A binder for this site on a DUF1524 domain-containing protein from Flavobacteriales faces a mixed chemical problem. It has to satisfy the backbone hydrogen-bonding groups of a strand and cover nearby hydrophobic side chains, while accommodating the acidic and basic residues around them.

Target sequence: MIGKCKLYDIECELKKSHLIPKFAFDYMKKTGGRFLRGHENPNKRVQDGITKFLLSEKAEQEFSKRERWFANNIFFPYLENNKQLFHYNEDLSYFMVSVFWRVLLDQLEHPTSNVPELKFLNETADEWKEFLANNKHPKNFDNLNIFLTDRISNSVSNLKSSDIYLSRMIDATIVVNNDYSTVAVYVKFLRFIMWSIVKGKPTTGNNLRVSFSPSKLTLPQSIQDNYFGGFLYNRIKMIDDGPKISAEQEKKIVEEILKNEKDFFNSDMYKSLKNDNNLNEKASH

Starting minibinder, 65 residues: MTELPIDDDNLSFEELIYYLKEKFPEAVLFAIKKDYDEEKKRKYWRVFLYDEDGELILDGIVYIN

Predicted structure:
């Protein structure tokens, strides 16, 4: 397909681009996704299949380079080796902005409304584009945060799916309050929650903010922000209150478990389900 | 999950917010995502609206082209 690369504005053969990095979906499927459909619609495949003709080969190669960097230096070391301290360079902020930018572009596709209060989202997209294309540090939209979830040892509420959401769900959402004073791009894949506050007060917490310069990411982290805590609570509650797995889907899951018992009981998905069950039993007394 | 009564195959993000603010004046926070329904071969907006107490008041869907 011939068109204009969204990043470099050159006429080229456009490549299919994943909005959320493919390695996240591959890992989820490899580590237990065939046993349980744990998203907002349990009868629907997780959102890994959205590709768009957005970018040139050159842009895709730049993005893939930083996706591999994140996978090899943060994603796998945390998930598989329990690494707790990460030295990072400019590849981290590039990776994070590249995901935020693609999510933002997808959601702002062909705006036709006249909502002046949201005009700054085009400025956000432009500033992030300049960073990704020309290494121009964003001056106004430079708030990047990352949080690495761990297994919850205690339930602080009656939520039943806290660890399964925190450990396995993939989510990409623009969050807007009703007076447009707070706007954020929120991206979650497995144990990694990333967000950018594009308008509003920075998130309150420790060790969350990501630098555009070389720095370190140190665990433990904390989120002490009531608005973010409430948002996360409601995302988890939505799973508890959402549509049930159909009898046909339940049968398929049970059949898969019976066929692959060792893989299921060793999977990260099973560990998350077991942890949620243990937390629920503790809360009932 | 509620399918909203909007018949616009090209509803934009901004138009959706305008509609949601008008229909749900008690909503203080909107979480909005675009997704794809493999069964219907259609894109859709998924919307989650929360009130001032943080309670979910709508889990909605709007199909687009």
């Amino acid at each position: 397909m011939i068109g204009k690369c969204k990043l470099y504005d050159i006429e080229c053969e456009l490549k299919k681009s994943h909005l959320i990095p493919k390695f996240a979906f591959d890992y989820m499927k490899k580590t237990g996704g065939r046993f349980l459909r744990g998203h907002e619609n349990p009868n629907k495949r997780v959102q890994d299949g959205i590709t768009k003709f957005l970018l040139s080969e050159k842009a895709e190669q730049e993005f893939s380079k930083r996706e591999r960097w994140f996978a090899n230096n943060i994603f796998f070391p945390y998930l598989e080796n329990n690494k707790q301290l990460f030295h990072y360079n400019e590849d981290l902020s590039y990776f994070m902005v590249s995901v935020f930018w693609r999510v933002l572009l997808d959601q702002l596709e062909h705006p036709t409304s006249n909502v002046p209060e949201l005009k700054f989202l085009n400025e956000t997209a432009d500033e992030w584009k300049e960073f990704l294309a020309n290494n121009k540090h964003p001056k106004n939209f430079d708030n990047l945060n990352i949080f690495l979830t761990d297994r919850i040892s205690n339930s602080v509420s009656n939520l039943k799916s806290s660890d399964i959401y925190l450990s396995r769900m993939i989510d990409a959402t623009i969050v807007v309050n009703n007076d447009y004073s707070t706007v954020a791009v929120y991206v979650k894949f497995l144990r990694f929650i990333m967000w950018s506050i594009v308008k509003g007060k920075p998130t309150t917490g420790n060790n969350l903010r990501v630098s555009f310069s070389p720095s370190k990411l140190t665990l433990p982290q904390s989120i002490q922000d009531n608005y973010f805590g409430g948002f996360l609570y409601n995302r988890i509650k939505m799973i508890d209150d959402g549509p049930k797995i159909s009898a046909e889907q339940e049968k398929k899951i049970v059949e898969e478990i019976l066929k692959n018992e060792k893989d299921f009981f060793n999977s990260d998905m099973y560990k998350s389900l077991k942890n949620d069950n243990n937390l629920n039993e503790k809360a009932s007394h | 999950m509620t399918e909203l009564p909007i018949d616009d195959d090209n509803l934009s993000f901004e138009e959706l917010i305008y509609y949601l603010k008008e229909k749900f004046p008690e909503a203080v926070l909107f979480a909005i995502k675009k997704d794809y329904d493999e069964e219907k071969k259609r894109k859709y907006w998924r919307v989650f609206l929360y009130d001032e107490d943080g309670e979910l008041i709508l889990d909605g869907i709007v199909y687009i082209n």

All structures and changes in binding described here are computed, and none has been measured. Initially, the binder's first strand pairs with target Ile174, Val176 and Asn178, its first helix lies against target Val115, Leu118 and Tyr180, and its second strand reaches target Asn234 and Met238. Each round makes substitutions in the working design, the best binder so far.

## Round 1: positions 14 and 18

The binder's helix takes two substitutions, glutamate 14 to proline and tyrosine 18 to isoleucine. Glu14 rests against target Val115 and Leu118, while Tyr18 has no lasting partner.

The pair is predicted to improve binding and is kept. Pro14 and Ile18 both touch target Val115. Nonpolar side chains plausibly suit this hydrophobic patch, although their contributions cannot be separated.

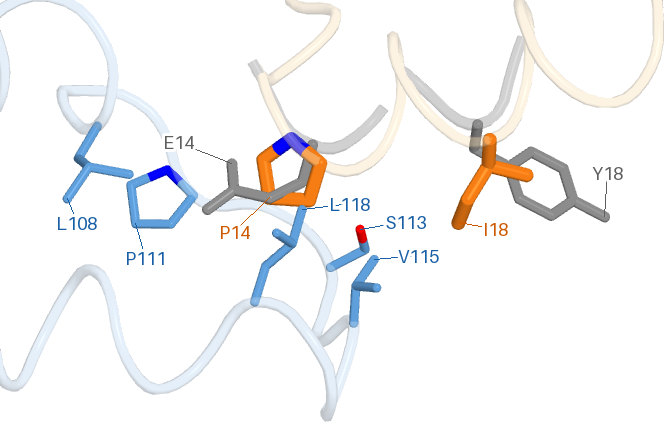
Glutamate 14 to proline and tyrosine 18 to isoleucine, with old side chains gray, new ones orange, and target residues including Val115 and Leu118 blue. The close-ups each come from a single predicted structure, whose polar contacts are dashed; the discussion ignores those that don't recur across predictions.

## Round 2: position 35

Aspartate 35 to glutamate lengthens a first-strand side chain that sits near the like charge of target Glu40.

Predicted binding is essentially unchanged, so Asp35 stays. Glu35 remains close to the same acid, presumably leaving any repulsion in place.

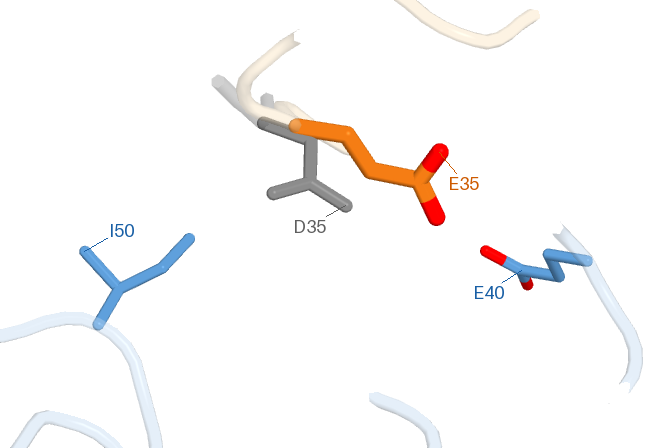
Aspartate 35 to glutamate, beside target Glu40 and Ile50.

## Round 3: positions 30 and 31

Phenylalanine 30 to glycine and alanine 31 to isoleucine alter the first strand. Phe30 pairs with the backbone of target Val176 and leans on Asn178, while Ala31 grazes target Thr173, Ile174, Val175 and Phe231.

The variant comes out far behind in the prediction and is dropped. The model cannot place it reliably, so its contacts are unknown. Glycine may loosen the strand, or isoleucine may crowd a space suited to alanine.

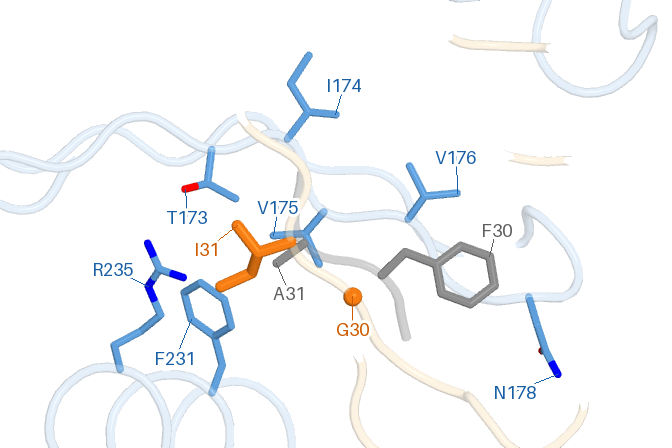
Phenylalanine 30 to glycine and alanine 31 to isoleucine, overlaid on the earlier pose near target Val175, Val176, Asn178 and Phe231.

## Round 4: position 33

The substitution is lysine 33 to glutamine, in the first strand. Lys33 forms salt bridges with target Glu40 and Asp171 but also lies near the target's positive Arg235.

By the model, this variant is more likely to bind, and it becomes the working design. Gln33 hydrogen-bonds to target Asp171 and Thr173, and binder Phe30 gains contact with target Asn177. A neutral amide probably suits these mixed charges because it can form hydrogen bonds without repelling the arginine.

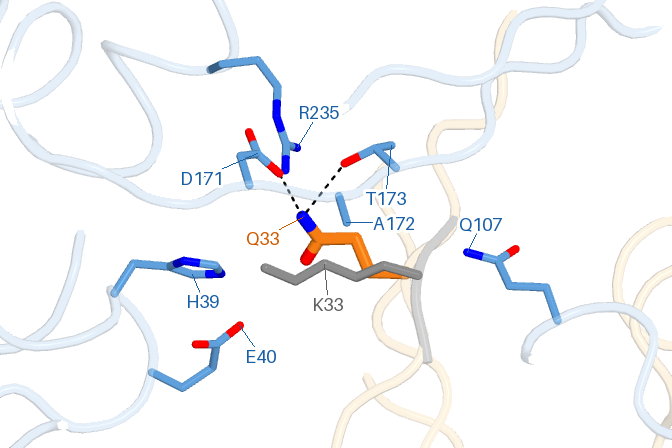
Lysine 33 to glutamine, among target Glu40, Asp171, Thr173 and Arg235.

## Round 5: positions 18, 28 and 35

This round combines isoleucine 18 to tryptophan, valine 28 to leucine and aspartate 35 to valine. Ile18 touches target Val115, Val28 in the first strand pairs with and rests against target Asn178, and Asp35 neighbors target Glu40.

The set is predicted to impair binding and is discarded. Trp18 only brushes its partner, Leu28 retains just the backbone bond, and Val35 finds no regular contact. Binder Phe30 also loses target Asn177. The lost packing may outweigh any relief of charge repulsion.

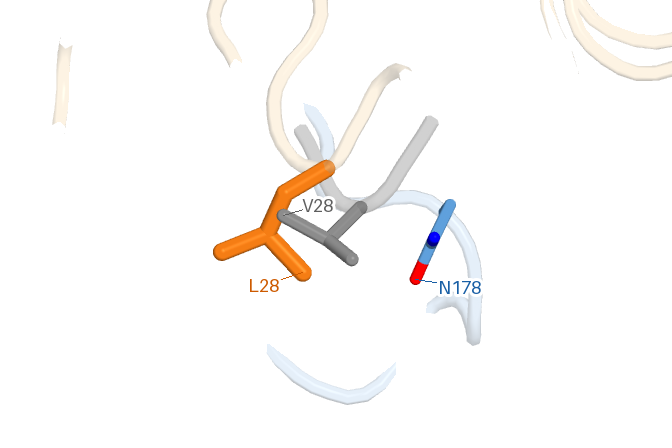
Valine 28 to leucine, beside target Asn178.

## Round 6: positions 32 and 50

Isoleucine 32 to phenylalanine accompanies tyrosine 50 to phenylalanine. The backbone of Ile32 hydrogen-bonds to target Gln107 and Ile174, and Tyr50, in the second strand, contacts target Asn234.

The variant is far less likely to bind, by the model, and is not kept. No dependable bound arrangement emerges. A ring at position 32 might disrupt strand pairing, but an effect of the missing hydroxyl at 50 cannot be excluded.

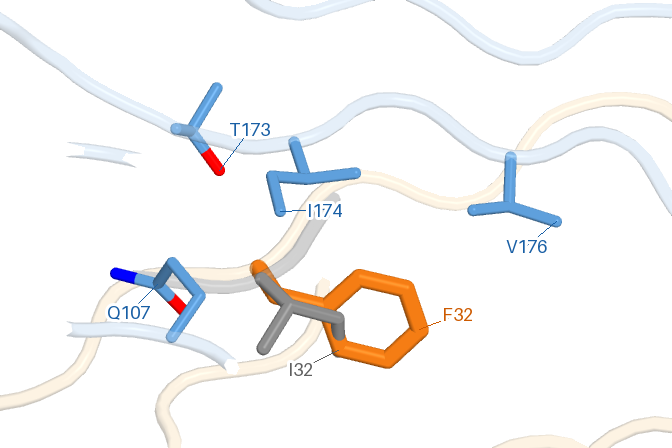
Isoleucine 32 to phenylalanine, near target Gln107, Thr173, Ile174 and Val176.

## Round 7: positions 10 and 35

Asparagine 10 to aspartate is paired with aspartate 35 to glutamate. Asn10, in a binder loop, hydrogen-bonds to target His110, while Asp35 still sits near target Glu40.

The pair comes out ahead in the prediction and is carried forward. Asp10 has no persistent contact, and Glu35 only skims target Arg45. Binder Pro14, Ile17 and Ile32 gain contacts with target Leu118, Val176 and Thr173, respectively, while Gln33 loses its bond to target Asp171. The interface may have settled differently, but the new side chains' own contacts do not explain the gain.

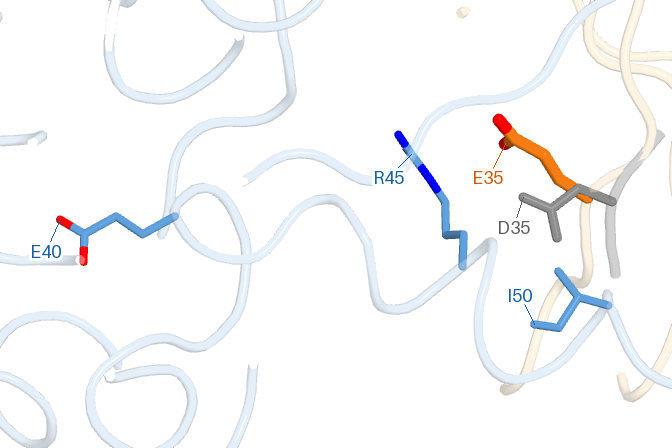
Aspartate 35 to glutamate, near target Glu40, Arg45 and Ile50.

## Round 8: positions 14, 30 and 43

The substitutions are proline 14 to alanine, phenylalanine 30 to tyrosine and lysine 43 to arginine. Pro14 touches target Thr112, Val115 and Leu118, and Phe30 runs along target Val176 to Asn178. Lys43, in the second strand, lacks a stable partner.

Together they are predicted to improve binding, and all enter the working design. Arg43 lies against target Ile50 and forms a salt bridge with target Asp106, despite the target's nearby Lys52. Ala14 gives up target Leu118, which binder Phe13 picks up. Tyr30 keeps its backbone pairing, though it and binder Val28 lose some packing. The arginine's contacts are a plausible but unisolated cause.

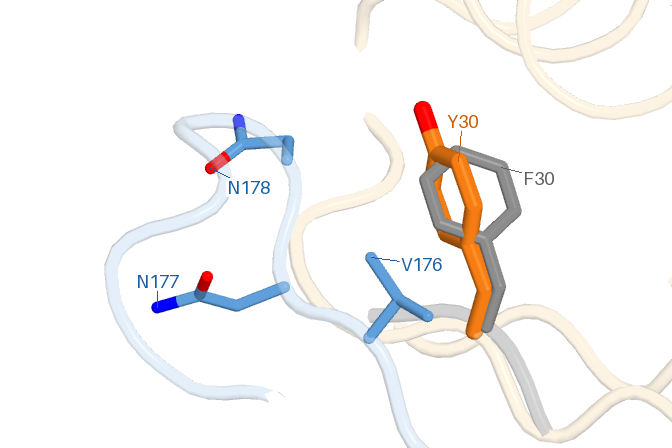
Phenylalanine 30 to tyrosine, alongside target Val176, Asn177 and Asn178.

## Round 9: positions 11 and 34

Leucine 11 to histidine comes with lysine 34 to histidine. Loop residue Leu11 grazes target His110. Lys34, in the first strand, hydrogen-bonds to the backbone of target Asp106 and forms a salt bridge with target Glu109.

The prediction puts this variant far behind, and it is rejected. His11 remains peripheral. His34 adds a hydrogen bond to target Asp106 but lacks the salt bridge, and binder Arg43 loses target Ile50. A shorter, mostly neutral histidine may be a poor replacement for lysine beside these acids, although His11 could also contribute.

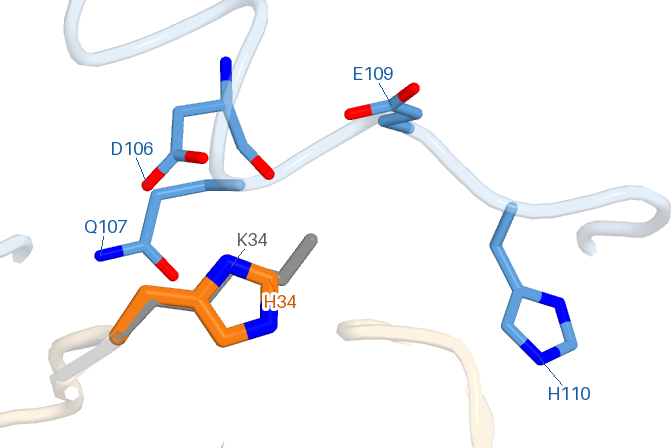
Lysine 34 to histidine, near target Asp106, Gln107, Glu109 and His110.

## Round 10: positions 11, 14 and 18

This round joins leucine 11 to isoleucine, alanine 14 to proline and isoleucine 18 to glutamate in one variant. Leu11 brushes target His110, Ala14 touches target Thr112 and Val115, and Ile18 shares that valine.

The model finds the variant less likely to bind, so the working design stands. Ile11 stays marginal, Pro14 takes over target Leu118 from binder Phe13, and Glu18 touches target Val115 while hydrogen-bonding to target Tyr180. Placing a charge against a hydrophobic patch may cost more than that bond returns, though the substitutions are not tested separately.

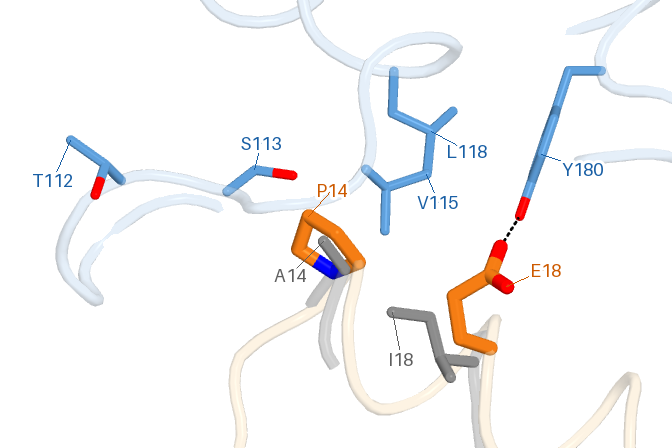
Alanine 14 to proline and isoleucine 18 to glutamate, near target Thr112, Val115, Leu118 and Tyr180.

## Round 11: position 17

Isoleucine 17 to valine shortens a helix side chain lying against target Val176 and Tyr180.

The variant comes out about level in the prediction, and Ile17 is retained. Val17 keeps target Tyr180 and trades target Val176 for Leu118, apparently an even exchange of hydrophobic contact.

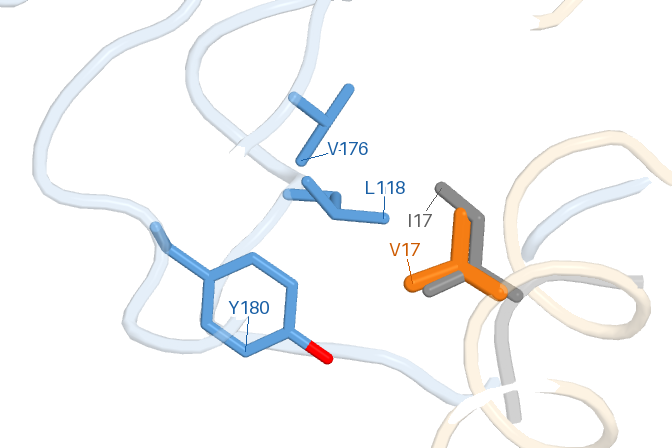
Isoleucine 17 to valine, among target Leu118, Val176 and Tyr180.

## Round 12: positions 10, 29 and 33

Aspartate 10 to asparagine, leucine 29 to isoleucine and glutamine 33 to lysine are made together. Asp10 skims target His110, Leu29 rests on target Val175 and Asn177, and Gln33 now hydrogen-bonds to target Thr173 and Arg235.

The combination is predicted to impair binding severely and is abandoned. With no trustworthy complex to inspect, explanations are tentative. Lysine may restore repulsion with target Arg235, and isoleucine's branching may fit poorly against the target strand.

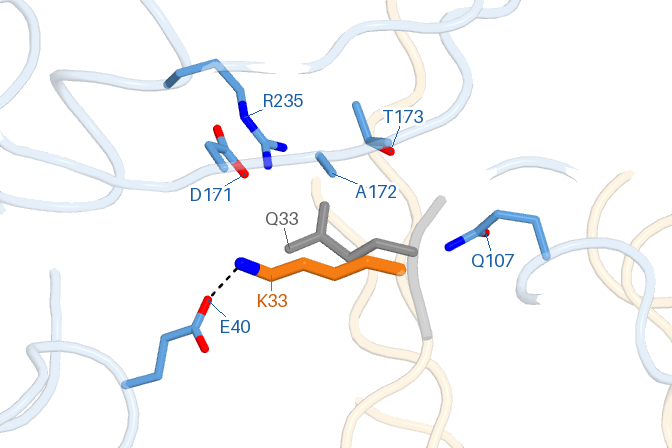
Glutamine 33 to lysine, among target Glu40, Asp171, Thr173 and Arg235.

## Round 13: positions 12 and 21

Serine 12 to glutamine is combined with lysine 21 to serine. Ser12, just before the helix, touches target His110. Lys21, within it, hydrogen-bonds to the backbone of target Asn178 and lies against target Tyr180.

By the model, the variant is much less likely to bind, and it is set aside. Its position on the target is uncertain. Serine is probably too short to replace the lysine's contacts, and glutamine may crowd the target loop.

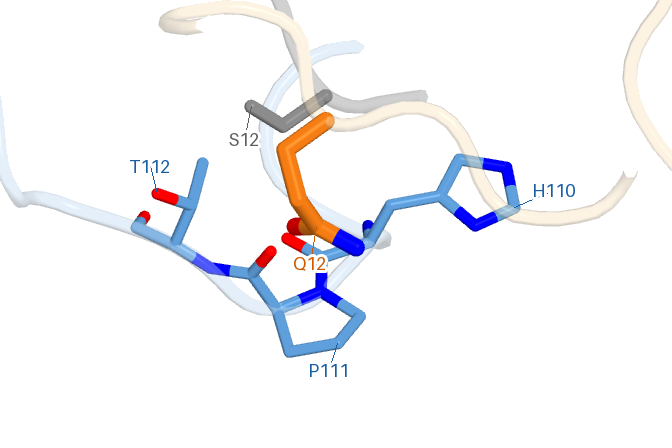
Serine 12 to glutamine, overlaid on the earlier pose near target His110, Pro111 and Thr112.

## Round 14: position 9

Aspartate 9 to threonine changes a binder loop residue with no consistent target contact.

Predicted binding stays about the same, and Asp9 remains. Thr9 also finds no partner, which probably explains the indifference.

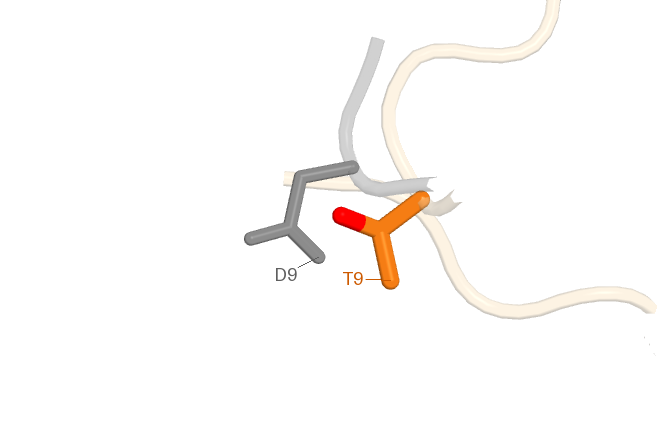
Aspartate 9 to threonine, with no target residue close enough to draw.

## The design and the site

The best design comes from round 8 and is far ahead of the start in the prediction. It carries Asp10, Ala14, Ile18, Tyr30, Gln33, Glu35 and Arg43.

Final sequence: MTELPIDDDDLSFAELIIYLKEKFPEAVLYAIQKEYDEEKKRRYWRVFLYDEDGELILDGIVYIN

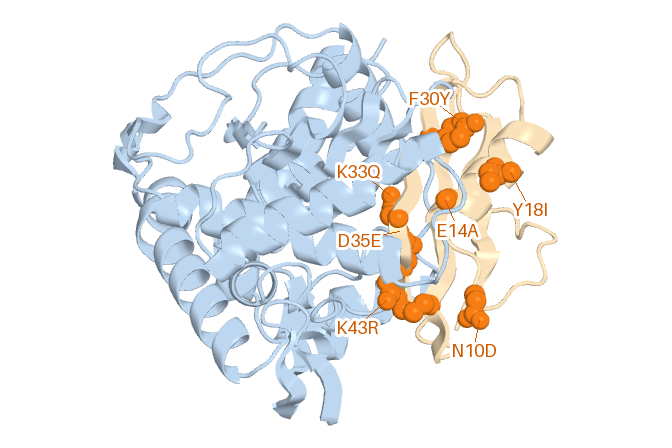
The final complex, with the target pale blue, the binder pale orange and side chains that differ from the start as orange spheres.

The predictions favor a binder strand whose positions 28, 30 and 32 pair with target Asn178, Val176 and Ile174, with an aromatic residue at 30 and a small one at 31. Alongside it, they favor nonpolar helix residues at 13, 14, 17 and 18, covering target Val115, Leu118 and Tyr180. The preferred polar pattern is a neutral hydrogen-bonding side chain at 33, long positive ones at 34 and 43 facing target Glu109 and Asp106, and lysine at 21 reaching target Asn178.

Substitutions to avoid are inferred from combinations, so each is individually uncertain. The predictions disfavor variants with glycine or added bulk in the pairing strand, tryptophan or glutamate at 18, or shorter replacements for the lysines at 21 and 34.